Reshaping a nanobody against a plasmid stabilization protein

The target is a plasmid stabilization protein from Eubacteriales: MPGSSSEFKVFLSVKALKQLKSLDLTVQKRIKVAVKKLEVFPPALEIGKVKTRPGEFKLRVGDWRIFFRYDFSIQQVEIIAIRPREHAYD

The starting binder is a nanobody of 118 residues: QVQLQESGGGLVQAGGSLRLSCAASGYTLSTANVGWYRQAPGKEREFVAAIRWRGSTRYADSVKGRFTISRDNAKNTVYLQMNSLKPEDTAVYYCAAARPRDPAMMYWGQGTQVTVSS

Modelled complex:
Amino acid sequence: MPGSSSEFKVFLSVKALKQLKSLDLTVQKRIKVAVKKLEVFPPALEIGKVKTRPGEFKLRVGDWRIFFRYDFSIQQVEIIAIRPREHAYD
Amino acid sequence: QVQLQESGGGLVQAGGSLRLSCAASGYTLSTANVGWYRQAPGKEREFVAAIRWRGSTRYADSVKGRFTISRDNAKNTVYLQMNSLKPEDTAVYYCAAARPRDPAMMYWGQGTQVTVSS
């Protein structure tokens, strides 16, 4: 189909949306730019696995971690949570 | 051991063409999603083009109509044909491969420099 380069629809959970809205507007914009990159697979991001939650992934934007999950059957990515880095120098 | 090796970079005048190659060993590209990415000094690495394991392709808006990604499964190699090159295309170009359902296990090449002079 012409016009779109995106493969995945990225959406925020209710929890993640509330967390995003609580942040400075500059941080919100940076996170939105980063999560939009998940529309392309493979994404141009460094992605880690969440060892304690199989199937869940994480990425970093500054002092923030973004948690997300793929649903490959319907080509969606859910942003689950946006949390501060609790152990920034551990 | 998985290894991705880019080649074909170099210096070219604006309007010229280059073809980049990404050859893999220890890893089968025909069953992977493979992408090209680029990074200019002082900028973030950005998506350029991808070919999925089932063969569909995607391109960044900045390169649509000028760049073409393709795959030769017999040679286990992915190509990026770059036409109508502009100084803004100057960057180190990287290939990367991921299994279709595992974005956390990506393999990256070492990169090849493309420099487009005006």

The site centres on a target loop running from V40 to K49, together with F57 and Y70 on nearby strands and the loop residues E7 and F72. It offers aromatic and other nonpolar surface, mixed with charged side chains. The nanobody meets it with its three variable loops, CDR1 to CDR3, and part of its framework. Numbering is sequential along each chain and follows no antibody scheme.

All structures and binding outcomes here are computed, not measured. Each step makes one replacement in the incumbent, the best design so far, and is judged against it.

Q: The binder's R58, in CDR2, rests against the target's E7. After R58K, is the binder predicted to hold the target more or less avidly?

A: Less avidly, it seems. The variant has no reliable modelled position on the target, so its contacts cannot be read. Lysine keeps the positive charge, which suggests that shape or hydrogen bonding matters here.

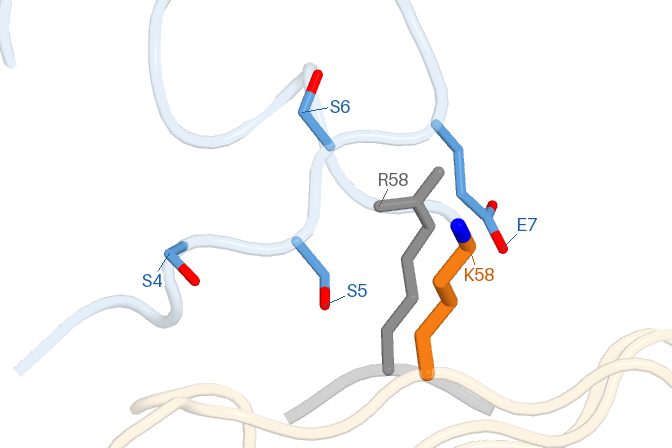
R58K is shown near target S4, S5, S6 and E7, with the old side chain gray, the new one orange and target residues blue. Dashes in these pictures mark polar contacts in a single prediction; the discussion ignores those that don't recur across predictions.

Q: N33, in the binder's CDR1, lies against the target's F41 and P42. Does N33W push the predicted affinity up or down?

A: Down, and no convincing arrangement of the complex emerges. Tryptophan can pair well with phenylalanine and proline, but it may be too bulky for the space that asparagine occupies.

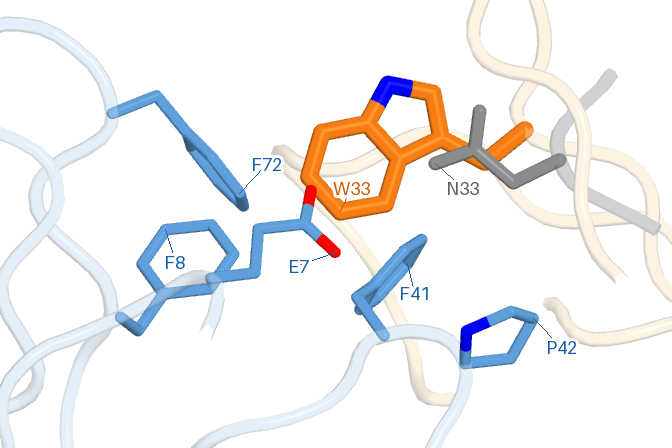
N33W is shown with target E7, F8, F41, P42 and F72.

Q: The binder's A104, in CDR3, nestles among the target's I47, G48, K49 and F57. Can the A104Y variant be expected to out-bind the incumbent?

A: No, it falls short and cannot be placed on the target with confidence. A recess that suits alanine's methyl group probably has no room for an aromatic ring.

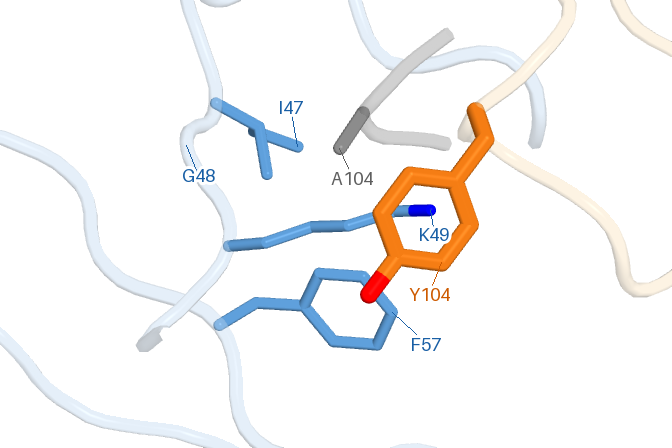
The A104Y variant is laid onto the earlier design's pose, with target I47, G48, K49 and F57.

Q: A104I offers those same target residues a branched hydrocarbon in place of alanine. Does it make the modelled binder stick better?

A: No, predicted binding gets worse, and the binder's placement is again uncertain. Being nonpolar is apparently not enough, and size is the likelier constraint.

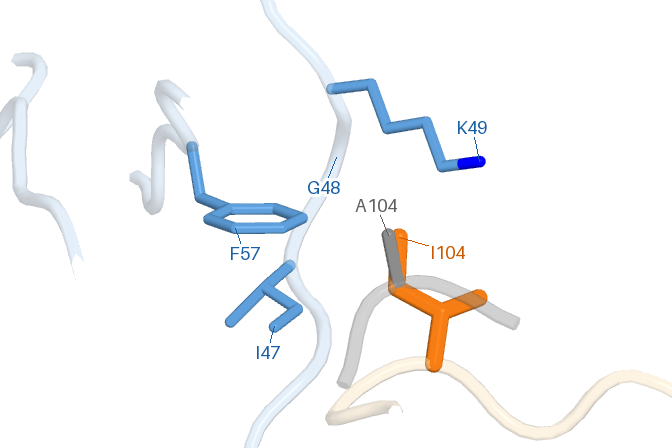
A104I is shown with target I47, G48, K49 and F57.

Q: Next door in CDR3, P103 sits against the target's aromatic F41, F57 and Y70. After P103V, is computed binding tighter or looser?

A: Looser, with no dependable picture of the interface. Valine is similar in size, but proline's ring both restrains the backbone and fits well against aromatic faces. Losing either property could account for the result.

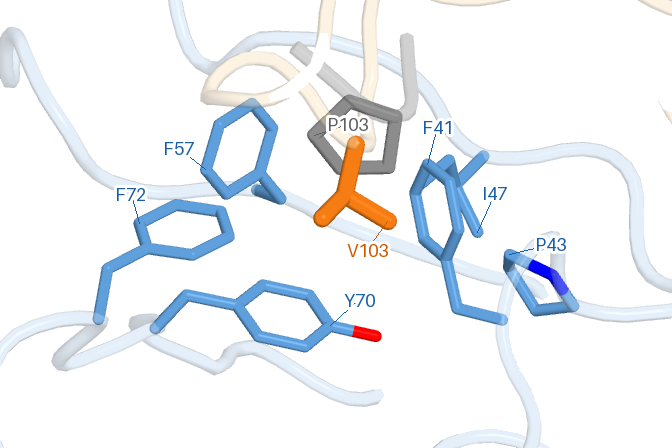
P103V is shown with target F41, P43, I47, F57, Y70 and F72.

Q: Y59, in the binder's CDR2, only grazes the target's S5. Which way does Y59W move the predicted affinity?

A: Neither direction, it seems. W59 just brushes the target's S4, while the binder's R58 picks up contact with target V40. Position 59 is probably too peripheral for a larger ring to help, and the starting design remains the incumbent.

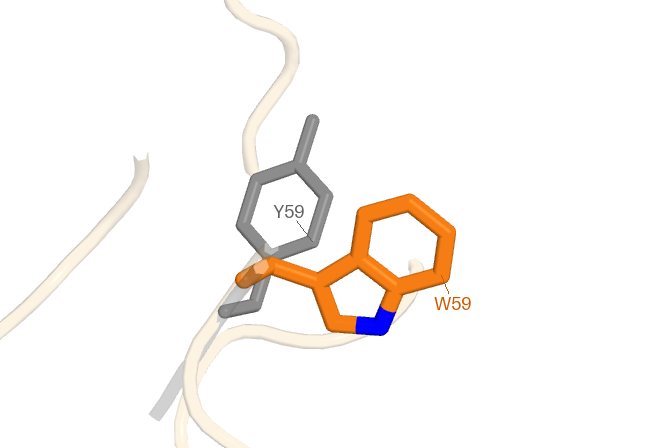
Y59W is shown with no target residue close enough to draw.

Q: The binder's M106, in CDR3, leans on the target's P42. Can the M106K variant beat the incumbent in predicted binding?

A: Yes, by a wide margin, and it becomes the incumbent. K106 itself makes no consistent contact with the target, but the binder shifts position. Its framework Y37 gives up a hydrogen bond to the backbone of target P42 and a contact with target A44, and meets target E46 instead. Binder R45 forms a salt bridge with that same glutamate, binder F47 reaches target A44, and binder N33 loses touch with target F41.

The benefit therefore looks indirect. Removing the methionine may free the nanobody to settle where its framework fits better.

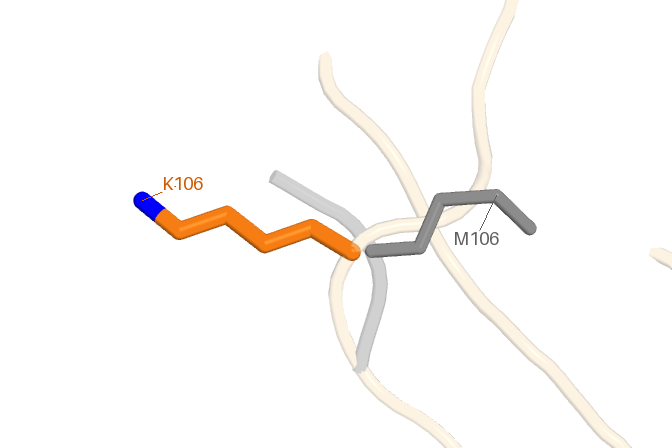
M106K is shown with the earlier binder laid onto the variant's pose and no target residue close enough to draw.

Q: R101, in the binder's CDR3, lies along the target's F72. Is R101Y expected to make the binder stick better?

A: No, it makes predicted binding worse. Y101 still touches target F72, so the contacts do not explain the loss. Pairing one aromatic ring with another is no automatic gain.

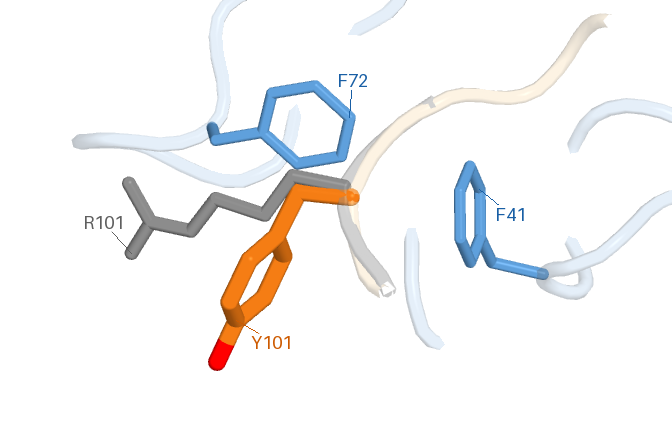
R101Y is shown with target F41 and F72.

Q: In the incumbent, binder A104 still touches the target's I47, G48, K49 and F57. After A104G, is modelled binding more or less avid?

A: Far less avid, and the variant finds no well-defined position. Glycine removes the methyl group and loosens the backbone, so it plausibly leaves the recess empty and CDR3 less ordered.

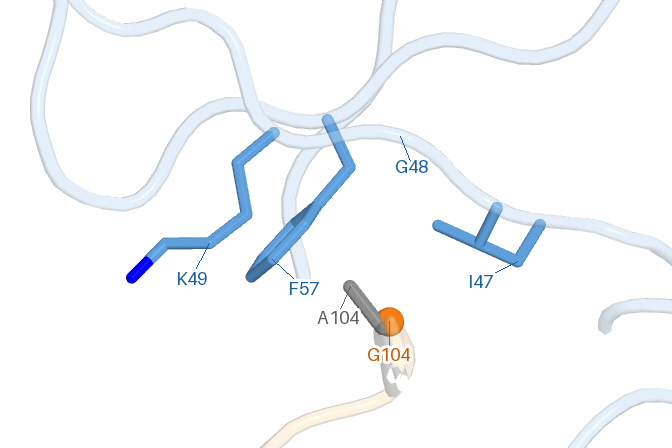
A104G is shown with target I47, G48, K49 and F57.

Q: The binder's R58 now rests on the target's V40. Does R58N send the computed affinity up or down?

A: Up, and the replacement joins M106K in the incumbent. N58 makes a hydrogen bond to the backbone of target P42. A short amide seems to have the reach and geometry for this part of the loop. The earlier lysine lacks that group, though it also belongs to a design from before the shift.

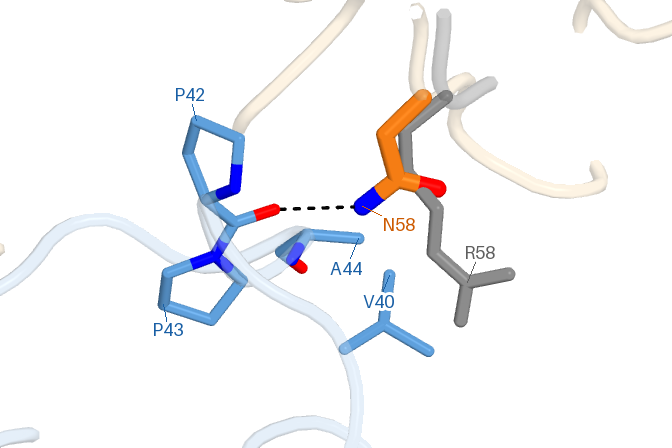
R58N is shown with target V40, P42, P43 and A44.

Q: Binder N33 now touches the target's P42 without reaching F41. In this setting, can the N33W variant be expected to out-bind the incumbent?

A: No, it falls far short. W33 contacts both F41 and P42 of the target, so the contacts alone do not explain the drop. With tryptophan losing in both settings, a reasonable inference is that its bulk disturbs the surrounding fit.

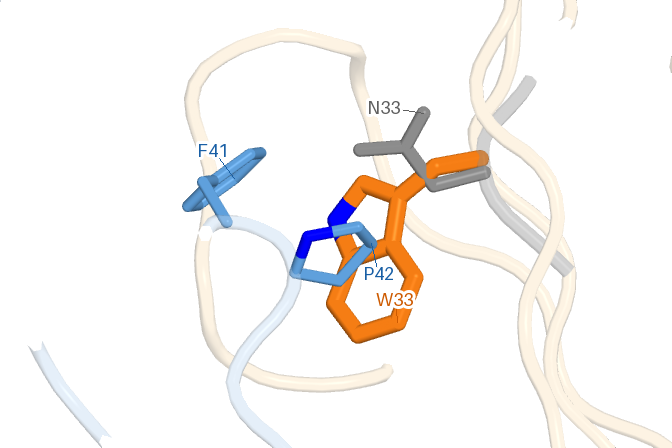
N33W is shown with target F41 and P42.

Q: M105, in the binder's CDR3, has no lasting contact with the target. Does M105R improve the predicted grip?

A: No, it weakens it. R105 finds no regular partner either, but the binder moves. Its N33 trades contact with target P42 for contact with target F41 and a hydrogen bond to that residue's backbone. Binder Y37 regains its hydrogen bond to the backbone of target P42, while both Y37 and binder R45 let go of target E46. This partly undoes the rearrangement seen with M106K, suggesting that the hold on E46 is worth more than the added hydrogen bonds.

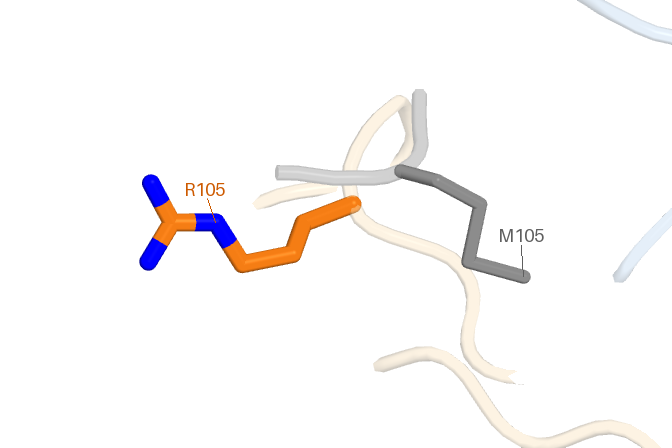
M105R is shown with no target residue close enough to draw.

Q: Binder A104 currently sits against the target's I47, K49 and F57. After A104E, is the binder predicted to bind more or less avidly?

A: Much less avidly, with no trustworthy placement on the target. Glutamate could in principle pair with target K49, but fitting a longer, charged side chain into a snug and largely nonpolar spot probably costs too much.

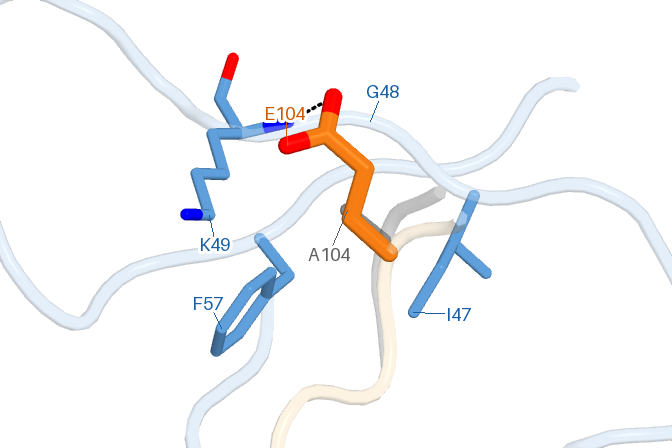
A104E is shown with target I47, G48, K49 and F57.

Q: A104L exchanges the alanine facing target I47, K49 and F57 for leucine. Does the expected affinity rise or fall?

A: It falls steeply, and the modelled complex is too uncertain to interpret. Leucine branches farther from the backbone than isoleucine does, yet both lose, which points to overall volume as the trouble.

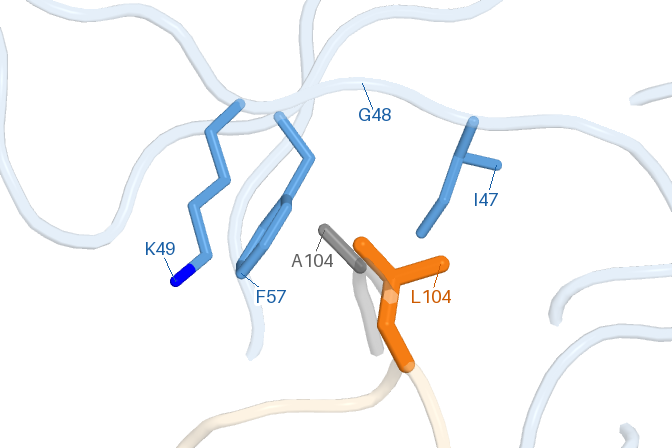
A104L is shown with target I47, G48, K49 and F57.

Q: Threonine adds a hydroxyl and a methyl group to the same alanine, beside the same target residues. Can the A104T variant top the incumbent in computed binding?

A: No, it trails far behind, and where it sits is unclear. Even this modest growth, with its added polarity, appears to be too much. Taken with the glycine result, it suggests a space closely matched to alanine.

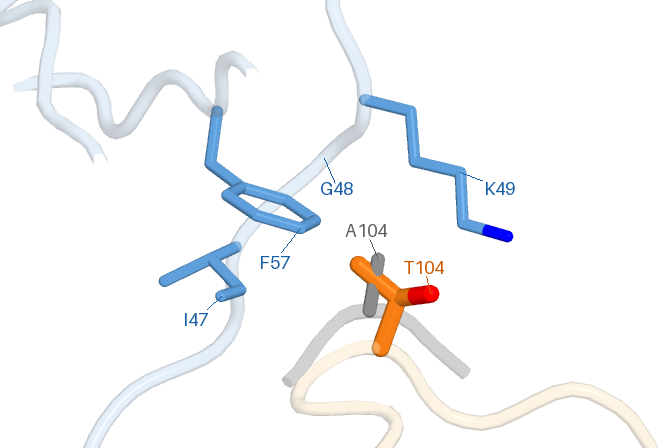
A104T is shown with target I47, G48, K49 and F57.

Q: R52, in the binder's CDR2, forms a salt bridge with the target's E7 and lies against its F41 and P42. Does the charge reversal R52D make the modelled binder stick better?

A: Yes, it improves predicted binding and is kept. D52 still touches target F41 and P42, and binder R54 takes over the salt bridge with E7. Binder W53 gains contact with target F41, and binder N33 moves from target P42 to F41. The shorter side chain may let its neighbours close in around F41, while the target's negative charge still finds a partner.

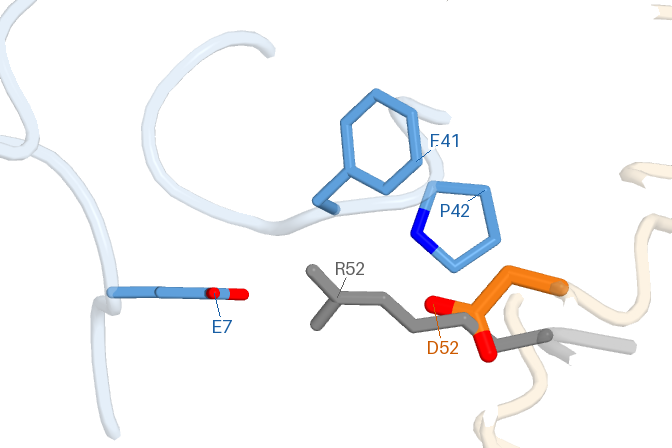
R52D is shown with target E7, F41 and P42.

The best design overall carries R52D, R58N and M106K. Its interface is modelled with confidence, and it is predicted to bind far better than the starting nanobody.

Its sequence is: QVQLQESGGGLVQAGGSLRLSCAASGYTLSTANVGWYRQAPGKEREFVAAIDWRGSTNYADSVKGRFTISRDNAKNTVYLQMNSLKPEDTAVYYCAAARPRDPAMKYWGQGTQVTVSS

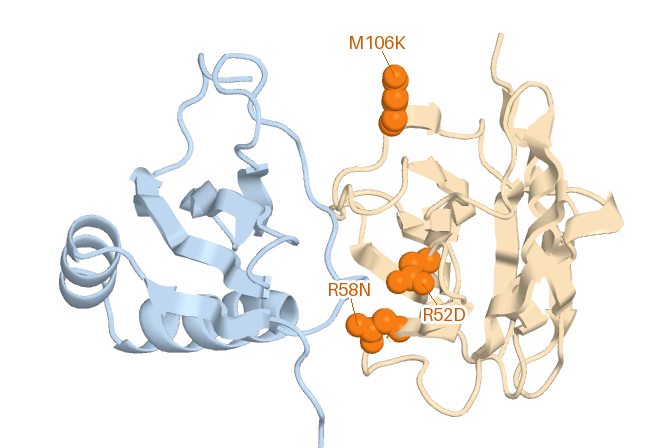
The whole final complex is shown with the target pale blue, the binder pale orange and the side chains that differ from the start as orange spheres.

So what does this target want from a binder? In CDR3, the predictions favor a compact core, with P103 against the target's F41, I47, F57 and Y70, and A104 against its I47, G48, K49 and F57. Beside them, binder D102 forms a salt bridge with target K49, and arginine at 101 suits target F72 better than tyrosine does.

Around the target's F41 and P42, they favor short polar side chains on the binder: N33, D52 and N58, the last bonding to the target backbone. Binder W53 adds aromatic contact with target F41 and F72, and R54 supplies a positive charge for target E7. The framework takes part too, with Y37, R45 and W108 meeting target E46, F47 lying on target A44 and L45, and E44 pairing with target R60. The roles of these framework residues, and of W53, R54 and D102, are read from the structure alone, since no step replaces them.

The predictions disfavor tryptophan at binder position 33, lysine at 58, valine at 103 and every alternative tried at 104, whether smaller, larger or charged. Residues without direct contact also deserve care. Lysine is favored at 106 and arginine is disfavored at 105, apparently because the first brings the framework onto the target's E46 and the second draws it away.